# Side-chain edits to a minibinder against a bacterial response regulator

The target was a response regulator from Acidimicrobiia bacterium, possibly a single domain of that protein.

Target sequence: MARLLVCEDSPVIQKLIDMCLQPMGIEIEFHADGAEGLQSALANPPDAMVLDIGLPSMNGWEVLTELRKQPQTKSVPVMVLTAHGRHMVARQADAHEADAALSKPFNPTEFRMAVTRLIEKQAA

Starting binder sequence: MSEEQRLLKRILRRMRAIRAEALRKRAELRRRGEEGSPEFREIEELIREYRPLIRFYWRQIYG

Backbone model:
């Protein structure tokens, strides 16, 4: 069973993600704190990660940077979530280190397809 | 009806149900005079955050 690690501090968005992915039969681990999510990924690398950029303490870019430094997690596929907006397009140049990006709110079918592609990328 | 439409409708129904329960809990807290409680604040934030999501998914289905 694939394991997806999600860093998202909103309980409402966490629930939305859970509802979108429920039919896929994947194990989802939620963290509201980016540093805790990072430590969990370092201890037990997931098959893929979803990172909210706007995390309150350690933002998603910082988490991604740390993941890419460590040999056990540097290849873990990562999708970033953004609140979107034109200012976030400039930040997407840095997101070229991310494997995918999606804005909130998101279409559930697009979200499921993106997660599927992340997990398939790891298995390749 | 497509599989995408079925998923959207299922998610919308579940979000509406969650928000409806939160509205009932808010009314209960008001009856008890607990509008200043942390629980009341959490419920109000939940109600507020679900509204634009419900509107977004409703528009994906019907708009």
């Amino acid at each position: 069973m694939a394991r997806l690690l999600v860093c998202e501090d909103s309980p409402v968005i966490q629930k939305l993600i859970d509802m979108c992915l429920q039919p896929m039969g994947i194990e989802i681990e939620f963290h509201a704190d980016g540093a805790e999510g990072l430590q969990s990924a370092l201890a037990n690398p997931p098959d893929a990660m979803v990172l909210d950029i706007g995390l309150p303490s350690m933002n998603g870019w910082e988490v991604l940077t740390e993941l890419r430094k460590q040999p056990q997690t540097k290849s873990v596929p990562v999708m970033v979530l953004t609140a979107h907006g034109r200012h976030m397009v400039a930040r997407q140049a840095d997101a070229h280190e991310a494997d995918a990006a999606l804005s909130k709110p998101f279409n559930p079918t697009e979200f499921r397809m993106a997660v599927t592609r992340l997990i398939e990328k790891q298995a390749a | 009806m497509s599989e995408e439409q079925r998923l959207l409708k299922r998610i919308l129904r579940r979000m509406r149900a969650i928000r409806a329960e939160a509205l009932r809990k808010r009314a209960e807290l008001r009856r008890r005079g607990e509008e200043g409680s942390p629980e009341f604040r959490e419920i109000e934030e939940l109600i507020r955050e679900y509204r634009p999501l419900i509107r977004f998914y409703w528009r994906q289905i019907y708009g």

All structures and effects on binding described here were computed, not measured.

## The helical face around target Val12 and Lys15

The first mutant carried Leu46→Met in the binder's second helix, where leucine had made no steady contact with the target. The edit was predicted to strengthen binding, and the mutant became the best design so far. Met46 packed against target Val12, probably because its longer, unbranched chain could reach a nonpolar surface that leucine could not.

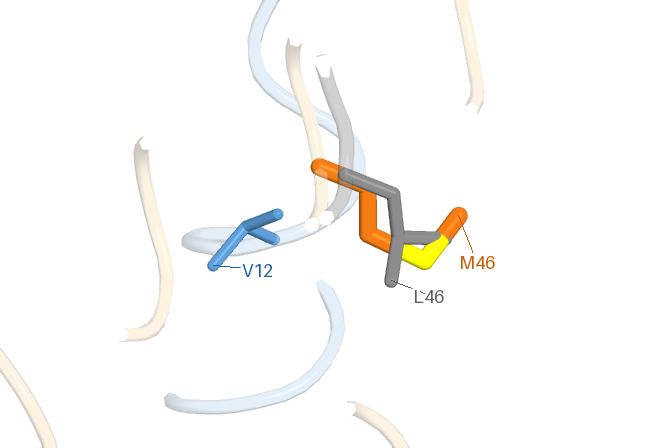
Leu46→Met beside target Val12, with the old side chain in gray, the new one in orange and target residues in blue. Here and below, any dashes link polar atoms that lie close in one sampled model; the text follows the consensus of the predictions, so the two can differ.

Glu4→Pro + Ile18→Leu altered the first helix, whose Glu4 had rested on target Thr109 and Ile18 on target Lys15. This mutant ranked better, and both edits were carried forward. Each new residue kept its predecessor's partner. Binder Ile11 shifted from target Cys20 to Leu16, while binder Leu53 lost its packing on Leu16. Proline is often tolerated in the first turn of a helix and leucine favors helices more than isoleucine does, so the gain may have been conformational, though neither edit could be credited alone.

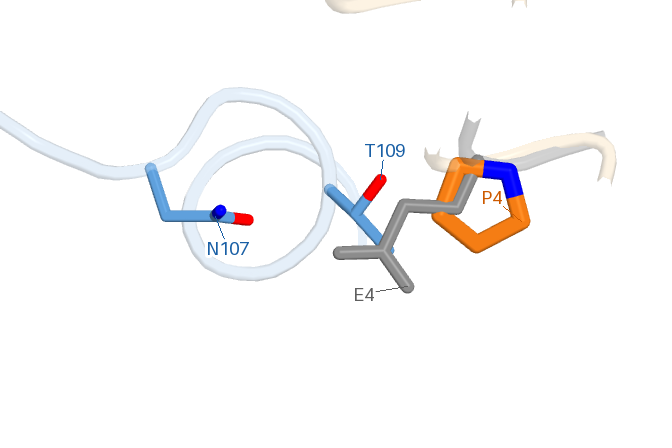
Glu4→Pro, shown with target Asn107 and Thr109.

Arg14→Glu + Glu49→His + Phe56→Lys touched both helices. Arg14 had packed on target Met19, close to the like charge of Lys15. Glu49 had hydrogen-bonded to target Ser10 and leaned on Val12, and Phe56 had covered target Pro105 and Phe106. The mutant ranked far worse and was set aside. No reliable bound arrangement emerged, so new contacts could not be read. Any benefit from placing an acid near Lys15 was presumably outweighed by disturbing established contacts.

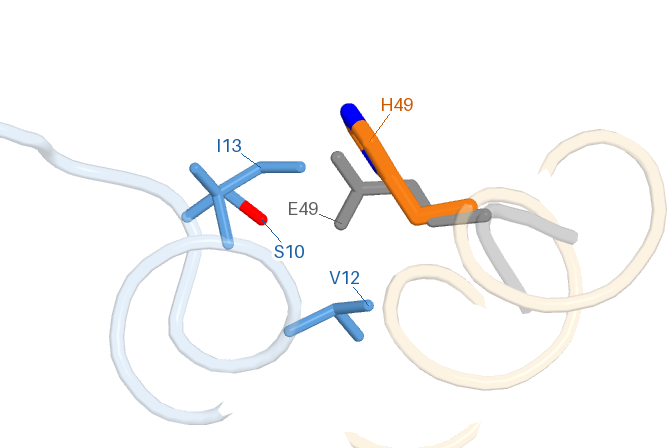
Glu49→His near target Ser10, Val12 and Ile13, with the mutant overlaid on the earlier design's pose.

## The target surface from Pro105 to Arg112

In Leu8→Val + Glu42→Gln + Phe56→Asp, the outgoing leucine had packed on target Pro108, the glutamate had grazed target Pro11, and the phenylalanine had lain against target Pro105 and Phe106. Predicted binding weakened sharply. Val8 and Gln42 preserved the old contacts, but Asp56 only brushed Pro105. Small gains elsewhere, including a hydrogen bond from the backbone of binder Pro4 to target Thr109, did not compensate. Exchanging a ring for a short, charged group on a nonpolar patch was the likeliest cost, although it was not tested alone.

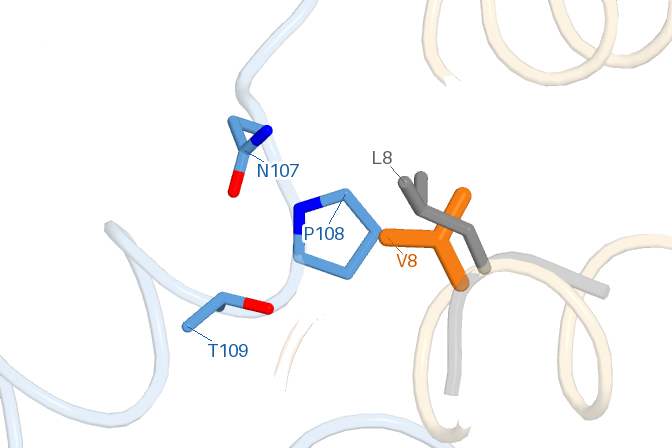
Leu8→Val, shown with target Asn107, Pro108 and Thr109.

Leu7→Phe + Phe56→His + Gln60→Glu addressed the same region. Leu7 had contacted target Pro108 and Arg112, Phe56 had contacted Pro105 and Phe106, and Gln60 had only just reached target Asn107. The mutant outperformed the best design so far in silico and replaced it, with all three edits retained. Phe7 spread across target Cys20, Pro108, Thr109 and Arg112, and Glu60 accepted a hydrogen bond from Asn107. His56 kept a ring on Pro105 but gave up Phe106, while binder Leu18 gained target Met19 and binder Ile11 left Leu16. Broader packing and the new polar contact plausibly contributed, but their shares could not be separated.

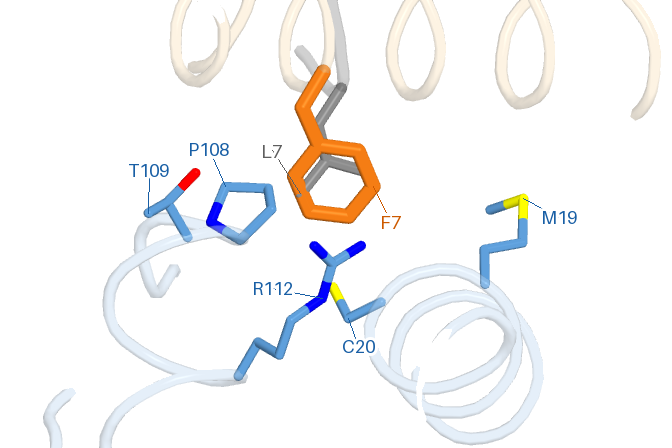
Leu7→Phe among target Met19, Cys20, Pro108, Thr109 and Arg112.

## The middle of the interface and its margins

Leu53→Met changed a second-helix residue that by then made only glancing contact with target Val12, Ile13 and Pro105. This mutant ranked far worse, and leucine stayed. Met53 nevertheless packed on Val12, Ile13 and Leu16, so the contacts did not explain the result. Added packing alone was evidently a poor guide to predicted binding.

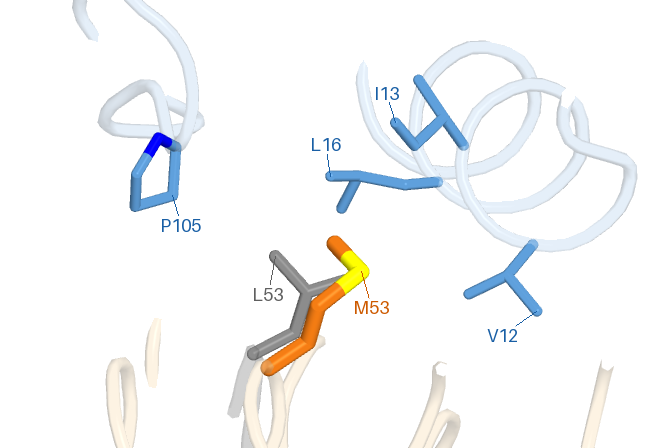
Leu53→Met, shown with target Val12, Ile13, Leu16 and Pro105.

Leu23→Val + Arg24→Ala shortened two first-helix side chains, neither of which had a steady partner on the target. The ranking was essentially unchanged, and the edits were not adopted. The new residues also stayed clear of the target, which probably accounted for the lack of effect.

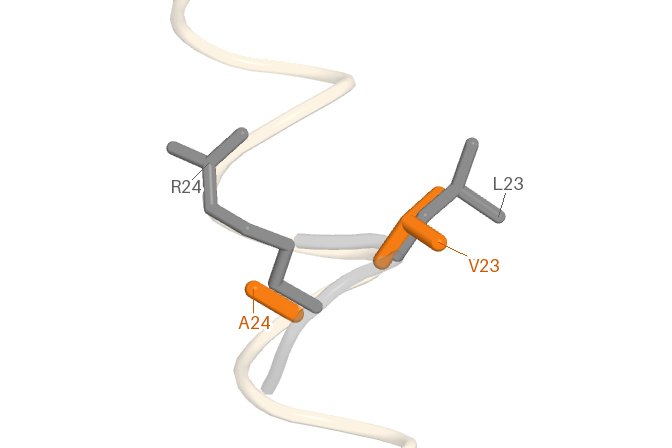
Leu23→Val + Arg24→Ala, with no target residue near enough to be drawn.

Met46→Phe + Glu49→Trp placed aromatic rings at two binder positions that had packed on target Val12, with Glu49 also bonding to Ser10. The mutant underperformed severely in silico and could not be placed on the target with confidence. The rings may have crowded Val12, and tryptophan could not accept a hydrogen bond as glutamate could, but either edit might have been responsible.

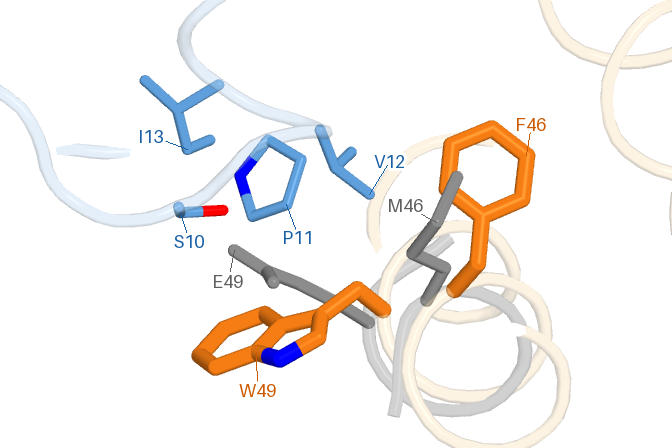
Met46→Phe + Glu49→Trp near target Ser10, Pro11, Val12 and Ile13.

Next came Arg14→Gln + Met15→Leu + His56→Phe. Arg14 had lain on target Met19 near Lys15, Met15 had skimmed target Leu16 and Met19, and His56 had packed on target Pro105. The combination was predicted to weaken binding and was dropped. Gln14 removed the like-charge pairing while keeping Met19, Leu15 also packed on Met19, and Phe56 touched Pro105 without regaining Phe106. Binder Ile11 and Leu53 recovered target Cys20 and Leu16, respectively, but the bond from binder Glu60 to target Asn107 disappeared. That loss may have contributed, though the contacts gave no clear explanation.

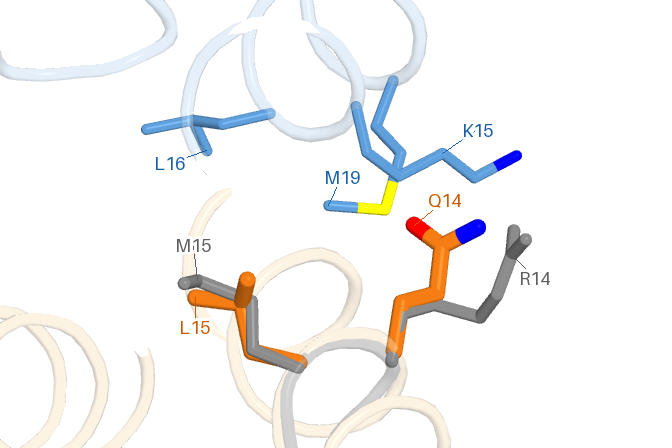
Arg14→Gln + Met15→Leu beside target Lys15, Leu16 and Met19.

Leu18→Met + Tyr50→Glu + Glu60→Asp replaced a leucine that had spanned target Lys15 and Met19, a tyrosine on target Val12, and the glutamate bonded to target Asn107. The resulting design ranked far below the best design so far. Met18 retained only Lys15, and Asp60, one carbon shorter than glutamate, had no steady partner. Glu50 still touched Val12 but brought a charge to that nonpolar surface. Any of these changes could have been costly, and renewed packing of binder Ile11 on target Cys20 did not offset them.

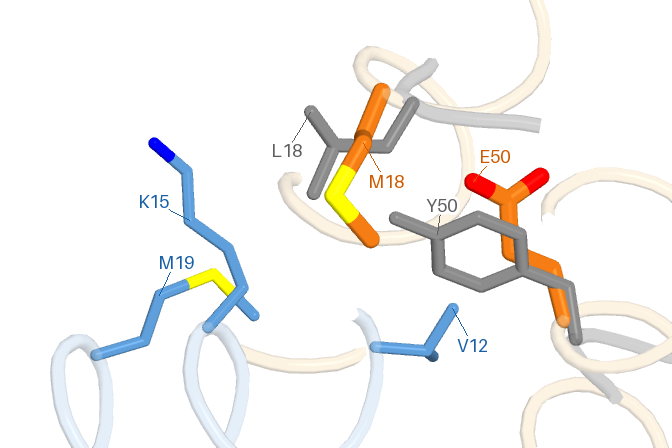
Leu18→Met + Tyr50→Glu, shown with target Val12, Lys15 and Met19.

Met46→Phe was then made alone, exchanging the methionine that had packed on target Val12. It was predicted to weaken binding greatly and was discarded. Phe46 still touched Val12, but binder Leu18 lost target Lys15. A rigid ring may have displaced the binder where a flexible chain could adapt. Because this edit was damaging by itself, the earlier double mutant said little about Trp49.

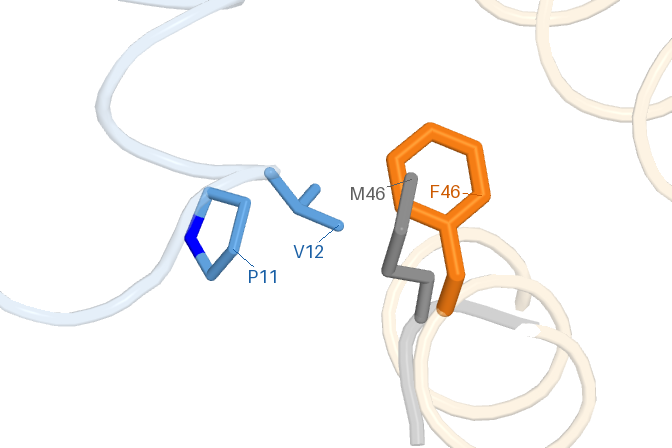
Met46→Phe beside target Pro11 and Val12.

## The two ends of the interface and the outlying positions

Phe7→Met + Glu49→Ser + His56→Phe removed the ring lying across target Cys20, Pro108, Thr109 and Arg112, the glutamate at target Ser10 and Val12, and the histidine on target Pro105. This mutant ranked much worse, and its bound position was too uncertain to interpret. Methionine lacks a broad, flat face and serine has little reach, so both ends of the interface may have loosened together.

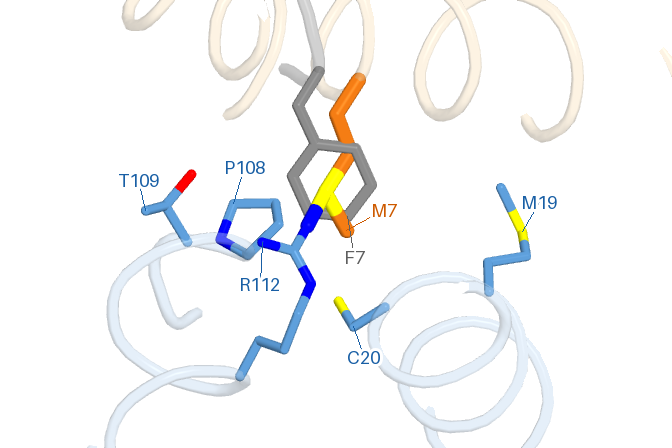
Phe7→Met, shown with target Met19, Cys20, Pro108, Thr109 and Arg112.

Leu23→Val, made singly, altered a binder residue with no lasting target contact. The mutant ranked about level with the best design so far, which was kept. Val23 likewise stayed out of the interface. The hydrogen bond between binder Glu60 and target Asn107 was absent here without an evident penalty, suggesting that it was not essential.

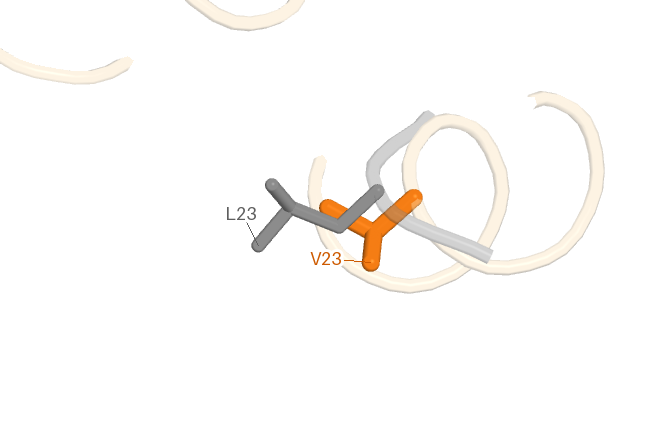
Leu23→Val, with no target residue close enough to appear.

Phe7→Met + Met46→Tyr + Glu60→Ile changed the binder residues that had met the target's patch around Pro108, its Val12 and its Asn107, respectively. The mutant underperformed by a wide margin in silico and yielded no trustworthy complex. Tyr46 may have shared the difficulty of Phe46, while the loss of the ring at position 7 and of the polar group at position 60 could have added to it.

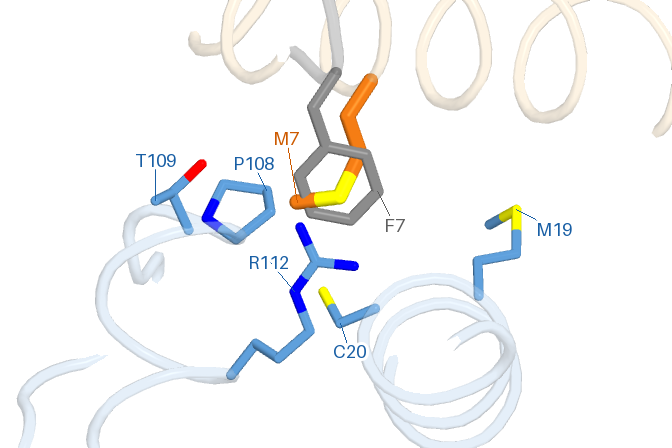
Phe7→Met in the vicinity of target Met19, Cys20, Pro108, Thr109 and Arg112.

Leu23→Val + Glu34→Met combined a first-helix edit with one in the binder's connecting loop, where neither original residue had engaged the target steadily. Predicted binding barely changed, and neither edit was kept. Both replacements remained out of contact, consistent with these positions lying outside the binding surface.

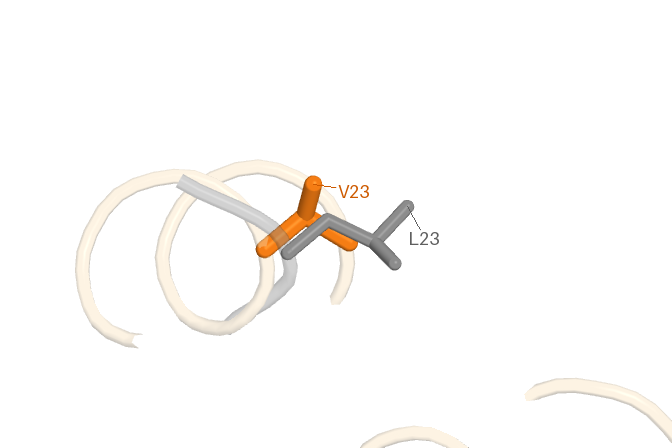
Leu23→Val, without any target residue in drawing range.

Glu49→Tyr + Glu60→Lys replaced the two binder glutamates that had hydrogen-bonded to target Ser10 and Asn107, the former also packing on Val12. The mutant ranked far worse, with no dependable model of the complex. Removing both acceptors, and adding positive charge to an already arginine-rich binder, may have been unfavorable, but the two edits were not resolved.

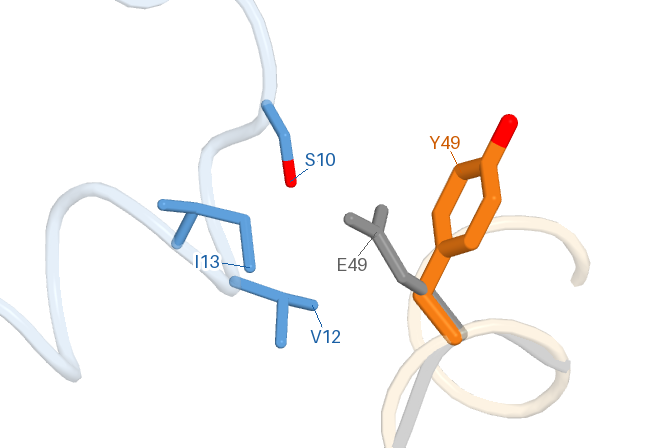
Glu49→Tyr near target Ser10, Val12 and Ile13, with the mutant superposed on the earlier design's pose.

## The interface as a whole

The best design overall carried Glu4→Pro + Leu7→Phe + Ile18→Leu + Leu46→Met + Phe56→His + Gln60→Glu. It ranked far better than the starting binder, and its interface was predicted with confidence.

Final binder sequence: MSEPQRFLKRILRRMRALRAEALRKRAELRRRGEEGSPEFREIEEMIREYRPLIRHYWREIYG

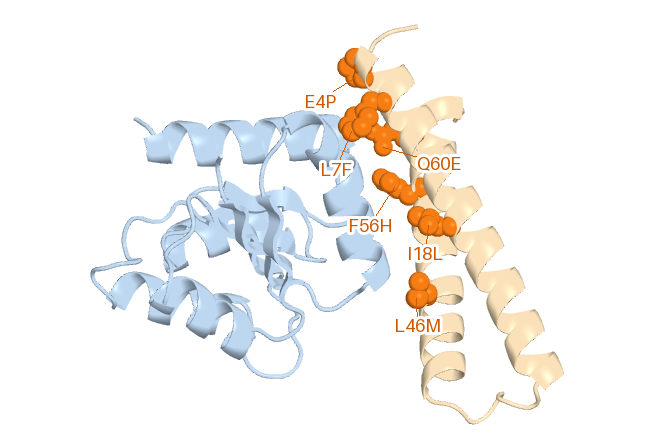
The final complex, with the target in pale blue, the binder in pale orange and the side chains that differ from the start as orange spheres.

The predictions favored a largely nonpolar surface with a hydrogen-bond acceptor at each end. On the binder's first helix, this meant a broad ring at position 7 over target Cys20, Pro108, Thr109 and Arg112, with Pro4 on Thr109 and aliphatic residues at positions 8, 11 and 18 covering Pro108, Met19 and Lys15. Binder Arg14 also packed on Met19, and neither mutant that removed its charge ranked better.

On the second helix, the predictions favored flexible Met46 alongside Tyr50 on target Val12, leucine at position 53, and a ring such as His56 on target Pro105. Binder Tyr57, never edited, packed on target Leu16 and Pro108 and bonded to the backbone of Phe106. Glutamates at positions 49 and 60 reached target Ser10 and Asn107. Every mutant lacking Glu49 lost a reliable pose, though each carried other edits too.

The clearest things to avoid were phenylalanine at binder position 46 and methionine at position 53, each strongly disfavored on its own. Evidence from combined edits also argued against charged residues at positions 50 and 56, methionine at position 7, and aspartate, isoleucine or lysine at position 60. The edits tried at positions 23, 24 and 34, away from the target, made little predicted difference.